# Side-chain replacements in a minibinder against EthD

The target is the ethyl tert-butyl ether degradation protein EthD, from Actinomycetes.

Target sequence: MADKFIQIVFSNPLDGKDDEFNDWYDNVHIPDLLSIPGMLSAQRYNLKDAQIYHAEGSTAPAHRYAVIYEMEGDVNAILGKIQEGVAAGQITMADCLDMSSWQLSFWTARSSEVNA

Starting binder sequence: SQFEREMNSLLKQFPELKKEHEKKVREGMEPGKVEAVEKLIRILIFLAMTMENHHAAGNSEDANQAKSLFKRLLQEAQDILAS

Structure prediction before any mutation:
Amino acid sequence: MADKFIQIVFSNPLDGKDDEFNDWYDNVHIPDLLSIPGMLSAQRYNLKDAQIYHAEGSTAPAHRYAVIYEMEGDVNAILGKIQEGVAAGQITMADCLDMSSWQLSFWTARSSEVNA
Amino acid sequence: SQFEREMNSLLKQFPELKKEHEKKVREGMEPGKVEAVEKLIRILIFLAMTMENHHAAGNSEDANQAKSLFKRLLQEAQDILAS
């Protein structure tokens, strides 16, 4: 079986740029990234509002958007290919993306899926 | 280390590049050059982030790649602004 893992990316558009950001992300960025060998799938998420974020003393979530990529293979080799693609202009970095705030992380399954 | 000295030297040049670009735009730089440098600046921001993150994580292969790409594209942007 292929050794699969995921990447979670949290990000924000620049103020007032949500429509441009989502259009670029959906129609340009994800297709470009999925062209990289080892990138298997992507699903984007909106932050869901929840009353707990607004509790007195709480820290509000820092990001309005997330994407989960399924991946396989050597994560550092994939990152290297992404860096090359960005540098070559093959993967576009839109001006509507707030590059100061985004975070990424990689995760492997700890367990089999657990169902009710 | 030698990597850190070079990285820091390159990263110091980036704010200066951005200031020079802004100046040239105010002075009426040709729109094609404006767009080309803007694309390079976004790429340079990305490479600076990945270079620093990979270095901090001890991933020297990806850090060195990011530094080499940053250096080349920084020079390209500087050349456009000087032309």
């Amino acid at each position: 079986m292929a050794d699969k893992f995921i990447q979670i990316v949290f990000s924000n558009p620049l103020d007032g740029k949500d429509d441009e950001f989502n259009d670029w992300y959906d129609n340009v960025h994800i297709p470009d990234l999925l062209s990289i060998p080892g990138m298997l799938s992507a699903q984007r998420y909106n932050l869901k509002d929840a009353q707990i974020y607004h509790a007195e003393g709480s820290t509000a979530p820092a990001h309005r958007y997330a994407v989960i990529y399924e991946m396989e293979g050597d994560v550092n080799a994939i990152l290297g290919k992404i860096q090359e693609g960005v540098a070559a202009g093959q993967i576009t970095m839109a001006d509507c993306l707030d590059m100061s705030s985004w975070q990424l992380s990689f995760w492997t399954a700890r367990s089999s899926e657990v169902n009710a | 280390s030698q990597f850190e000295r070079e990285m820091n030297s390159l990263l110091k040049q980036f704010p200066e590049l951005k200031k020079e670009h802004e100046k040239k735009v105010r002075e009426g730089m040709e729109p094609g050059k404006v767009e080309a440098v803007e694309k390079l600046i976004r790429i340079l921001i990305f490479l600076a982030m990945t270079m620093e993150n990979h270095h901090a994580a001890g991933n020297s292969e990806d850090a060195n790649q990011a530094k080499s790409l940053f250096k080349r594209l920084l020079q390209e942007a500087q050349d456009i602004l000087a032309s």

All structures and effects on binding here are computed predictions rather than measurements.

## Threonine in place of Ala66

Problem: Is binding tighter, looser or the same with threonine at binder position 66?

Solution: Far looser in the prediction, so the start remains the working design. Ala66, on helix 3, only grazes the target's Gln83, and the mutant cannot be placed reliably. There may be no room for a branched side chain.

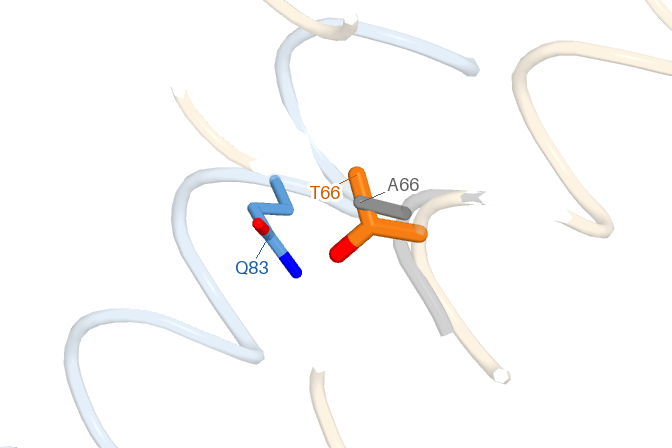
Threonine (orange) in place of Ala66 (gray), overlaid on the earlier pose, with target Gln83 (blue). Only one of the repeated predictions is pictured each time, with dashes for its possible hydrogen bonds; the description keeps to bonds found in a majority of the models.

## Histidine in place of Asp62

Problem: Would this mutant bind better or worse than the working design?

Solution: Worse, by prediction. Asp62 brushes target Asn76, Leu79, Gly80 and Gln83. Histidine rests against Asn76 and hydrogen-bonds to its backbone, contacts that do not explain the decline.

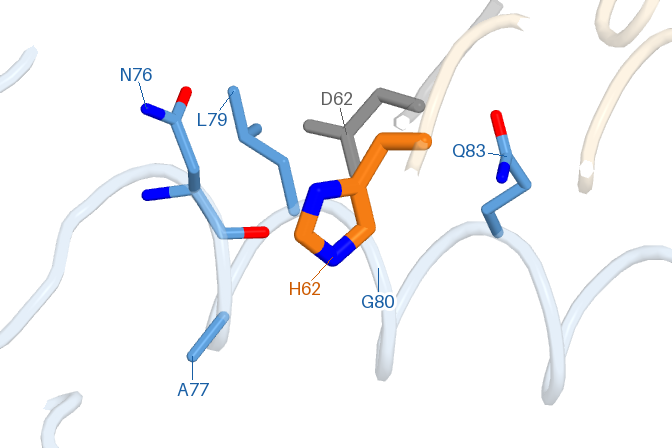
Histidine in place of Asp62, with target Asn76, Leu79 and Gln83.

## Serine in place of Phe46

Problem: What is the likely effect of serine here?

Solution: A predicted loss in binding. From helix 2, Phe46 nestles among target Gln83, Val86, Met93, Met99 and Trp102. Serine yields no dependable pose, probably because it leaves this largely nonpolar patch unfilled.

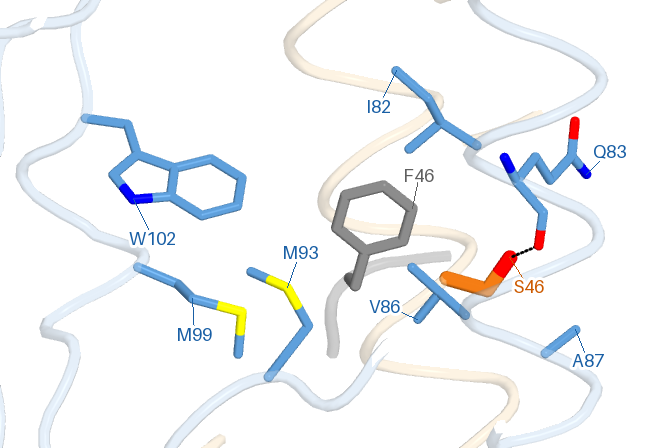
Serine in place of Phe46, with target Val86, Met93 and Trp102.

## Glutamine in place of Arg42

Problem: Is binding lost with this replacement?

Solution: Yes, predicted binding falls sharply. Arg42 lies along target Met93, Ala94 and Asp95, hydrogen-bonding to the Met93 backbone. The mutant's placement is uncertain, suggesting that this loop needs arginine's reach or positive charge.

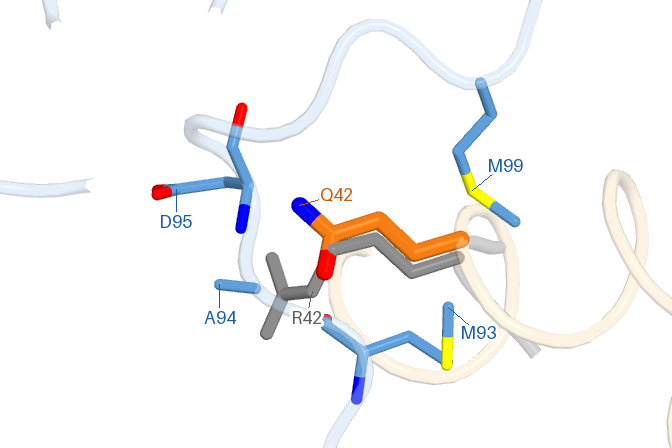
Glutamine in place of Arg42, overlaid on the earlier pose, with target Met93, Ala94 and Asp95.

## Aspartate in place of Phe46

Problem: Does this mutant outperform the working design?

Solution: No, it is predicted to do far worse. Without the ring's contacts, again no convincing pose emerges. The loss exceeds serine's, plausibly because burying a charge among nonpolar groups is costly.

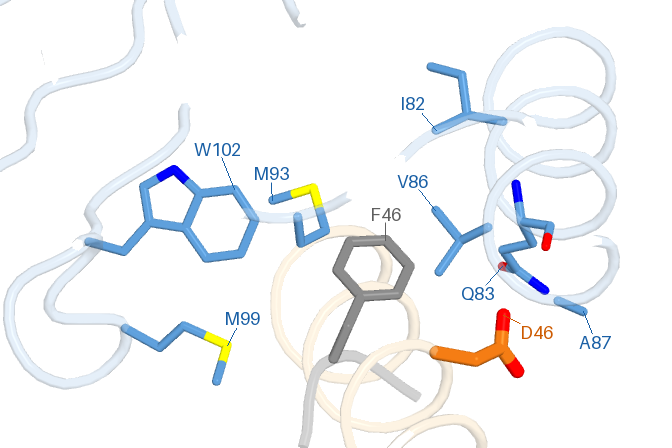
Aspartate in place of Phe46, with target Val86, Met93 and Trp102.

## Lysine in place of Ile45

Problem: What is your verdict on lysine: tighter, looser or the same?

Solution: Far tighter in the prediction, and Lys45 joins the working design. Both side chains lean on target Met99, so the contacts leave the gain unexplained. Lysine may preserve packing through its carbon chain while offering water a charged tip.

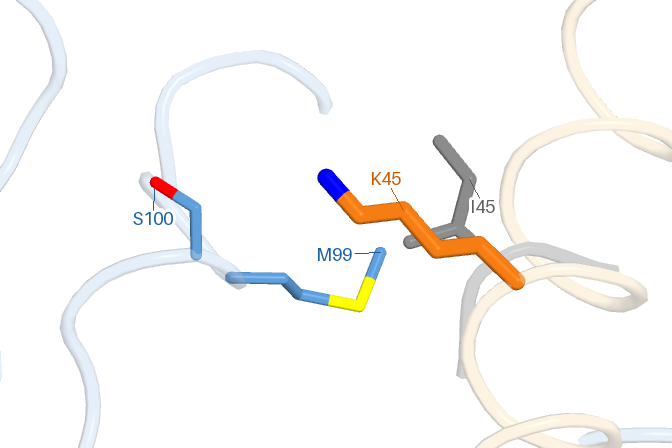
Lysine in place of Ile45, with target Met99 and Ser100.

## Glutamate in place of His54

Problem: Would the glutamate mutant bind the target better or worse than the working design?

Solution: Much worse, as modelled. His54 sits against target Leu79, whereas the mutant has no trustworthy pose. A negative charge may be unwelcome beside that leucine.

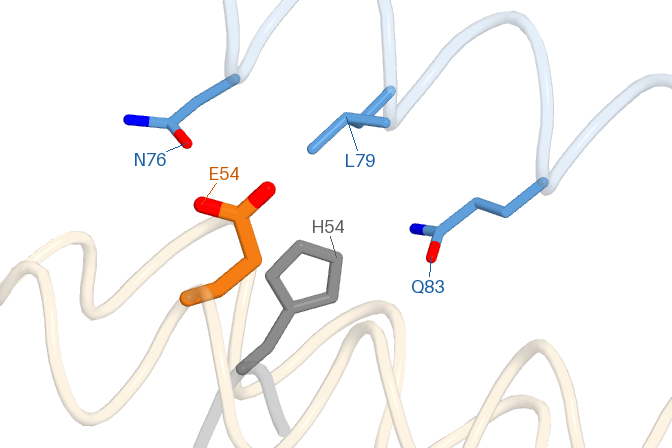
Glutamate in place of His54, with target Asn76, Leu79 and Gln83.

## Leucine in place of Asp62

Problem: What is leucine likely to do here?

Solution: It improves predicted binding and is carried forward. Leucine retains the binder's backbone hydrogen bond to target Gln83 and adds packing against Asn76 and Leu79, a surface that may prefer an uncharged neighbour.

Other binder residues adjust. His54 trades target Leu79 for a hydrogen bond to Gln83, and Gln65 trades packing on target Gln83 for a bond to the Gly80 backbone. Met49 gains contact with target Met99, while Asn59 stops packing against target Asn76.

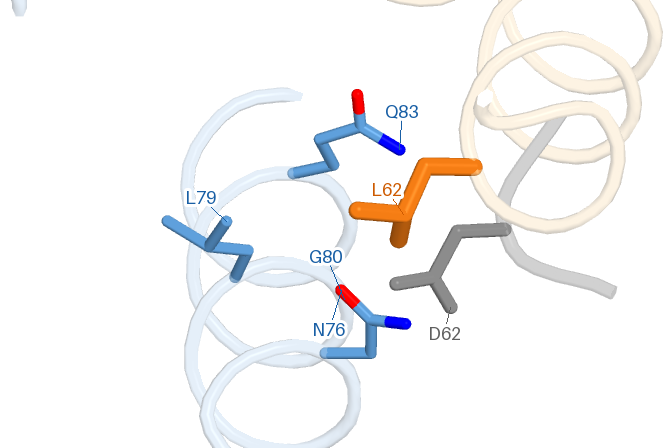
Leucine in place of Asp62, with target Asn76, Leu79 and Gln83.

## Tyrosine in place of Leu73

Problem: Does binding suffer with tyrosine?

Solution: Yes, computed binding drops steeply. Tyrosine keeps leucine's contact with target Ala87 and adds a hydrogen bond to its backbone, but binder Ile43 and Leu69 lose their packing on target Val86 and Gln83, respectively. The larger ring may wedge the surfaces apart.

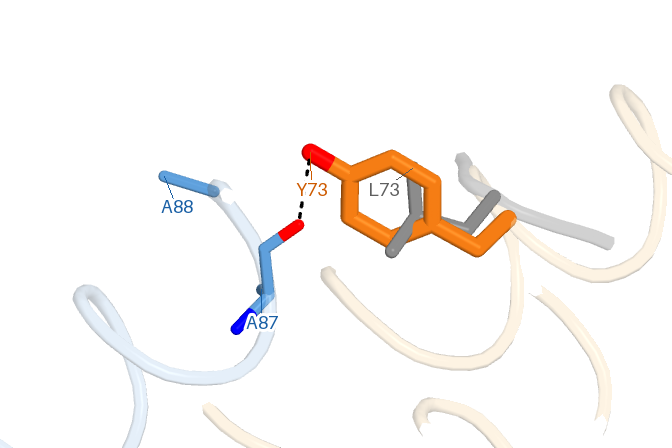
Tyrosine in place of Leu73, with target Ala87 and Ala88.

## Asparagine in place of Leu62

Problem: Is it fair to say that asparagine outperforms leucine?

Solution: No, the predictions are on par, and Leu62 stays. Asparagine exchanges packing on target Asn76 and Leu79 for a hydrogen bond to the Asn76 backbone, and several surrounding contacts revert. Leucine's advantage over aspartate may therefore lie in removing the charge, with histidine's ring perhaps too awkward to benefit.

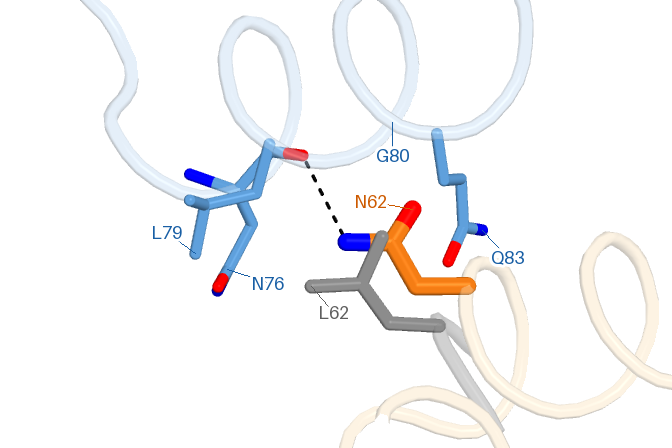
Asparagine in place of Leu62, with target Asn76, Leu79 and Gln83.

## Glutamine in place of Ile43

Problem: Does glutamine leave binding tighter, looser or unchanged?

Solution: Tighter, by prediction, and Gln43 enters the working design. Like isoleucine it touches target Val86, but it also hydrogen-bonds to the backbone of Val86 and Ala87. Its amide probably satisfies polar groups exposed at the end of that target helix.

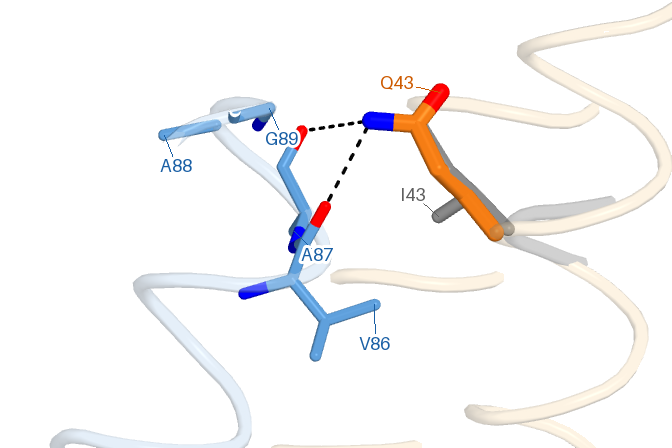
Glutamine in place of Ile43, with target Val86 and Ala87.

## Isoleucine in place of Leu69

Problem: Would this isomer bind better or worse?

Solution: Worse, as computed. Both residues contact target Gln83 and Ala87, so the cause is unclear. Isoleucine's branch near the backbone may suit helix 3 less well.

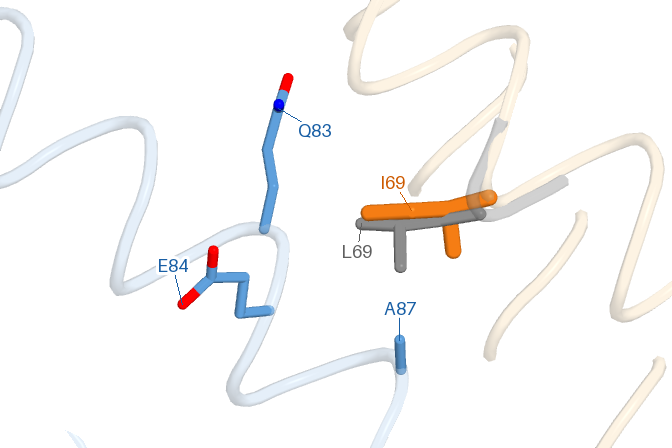
Isoleucine in place of Leu69, with target Gln83, Glu84 and Ala87.

## Glutamate in place of Thr50

Problem: What effect would you expect from glutamate?

Solution: No real change is predicted, and Thr50 stays. Glutamate hydrogen-bonds to target Gln83 as threonine does, and also packs against it. Binder Phe46 gains contact with target Met99, perhaps offset by binder Gln65 losing its packing on target Gly80 and its bond to Glu84.

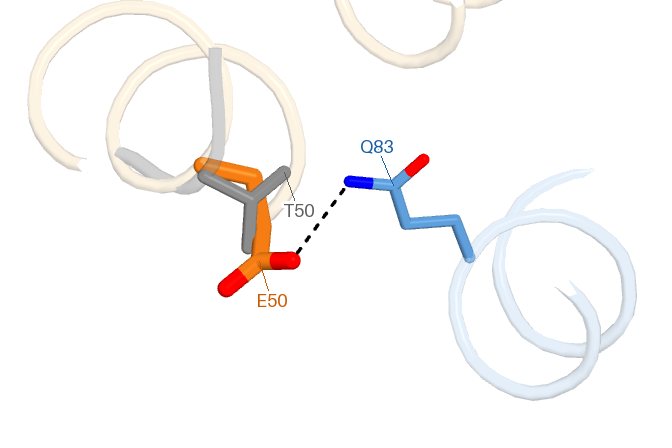
Glutamate in place of Thr50, with target Gln83.

## Valine in place of Thr50

Problem: Is binding lost with valine?

Solution: No, predicted binding is preserved, though valine is not adopted. Similar in shape but lacking the hydroxyl, it swaps the hydrogen bond to target Gln83 for packing, which suggests that the bond is dispensable.

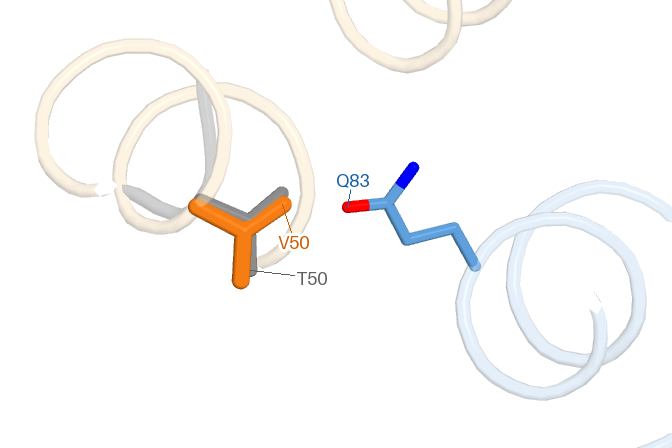
Valine in place of Thr50, with target Gln83.

## Histidine in place of Asn59

Problem: Does this mutant beat the working design?

Solution: No, modelled binding is comparable, and Asn59 remains. This loop residue hydrogen-bonds to target Asn76, while histidine finds no lasting partner. The bond apparently contributes little.

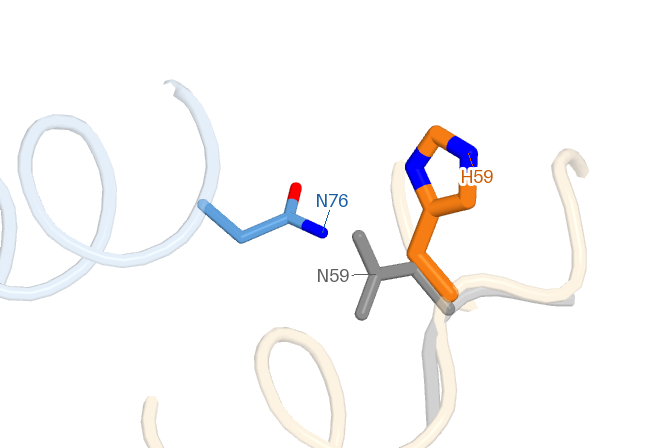
Histidine in place of Asn59, with target Asn76.

## Methionine in place of Thr50

Problem: Tighter, looser or the same with methionine?

Solution: About the same in the prediction, so threonine is retained. Packing replaces the hydrogen bond to target Gln83, and binder Phe46 picks up target Met99, without evident benefit.

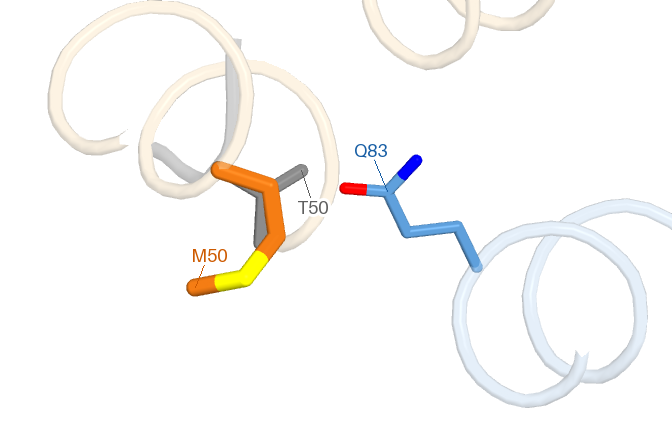
Methionine in place of Thr50, with target Gln83.

## Asparagine in place of Thr50

Problem: Would asparagine bind better or worse than threonine?

Solution: Neither; predicted binding is similar, and the working design stands. Asparagine keeps the hydrogen bond to target Gln83 and adds packing, while binder Phe46 again meets target Met99. Extra contacts need not make a better design.

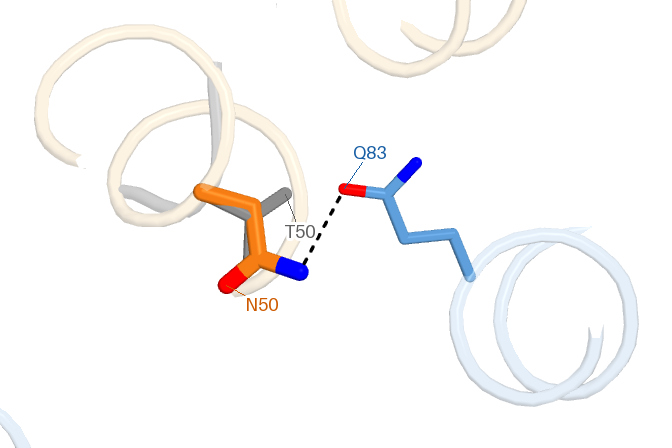
Asparagine in place of Thr50, with target Gln83.

## What EthD wants from a binder

The best design of the series carries Gln43, Lys45 and Leu62. Its interface is confidently modelled, and it is predicted to bind far better than the start.

Final binder sequence: SQFEREMNSLLKQFPELKKEHEKKVREGMEPGKVEAVEKLIRQLKFLAMTMENHHAAGNSELANQAKSLFKRLLQEAQDILAS

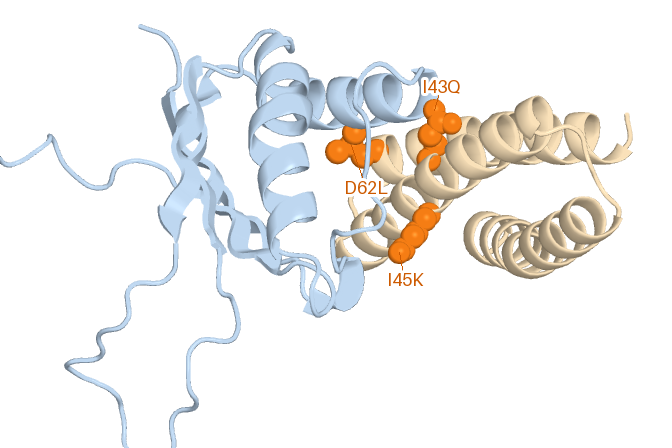
The final complex, with the target pale blue, the binder pale orange and side chains that differ from the start as orange spheres.

On binder helix 2, the predictions favor phenylalanine at 46, against target Val86, Met93 and Trp102, and arginine at 42, which in the final complex forms a salt bridge with target Asp95. They prefer lysine to isoleucine at 45, beside target Met99, and glutamine at 43, where it reaches the target's backbone.

On helix 3, they favor leucine or asparagine at 62, small alanine at 66, and leucines at 69 and 73 against target Ala87. Elsewhere, binder position 50 accepts polar, charged and nonpolar side chains, and 59 tolerates histidine.

The predictions argue against small polar or acidic residues at 46, glutamine at 42, glutamate at 54, aspartate or histidine at 62, branching near the backbone at 66 or 69, and bulky tyrosine at 73, even though it adds a hydrogen bond.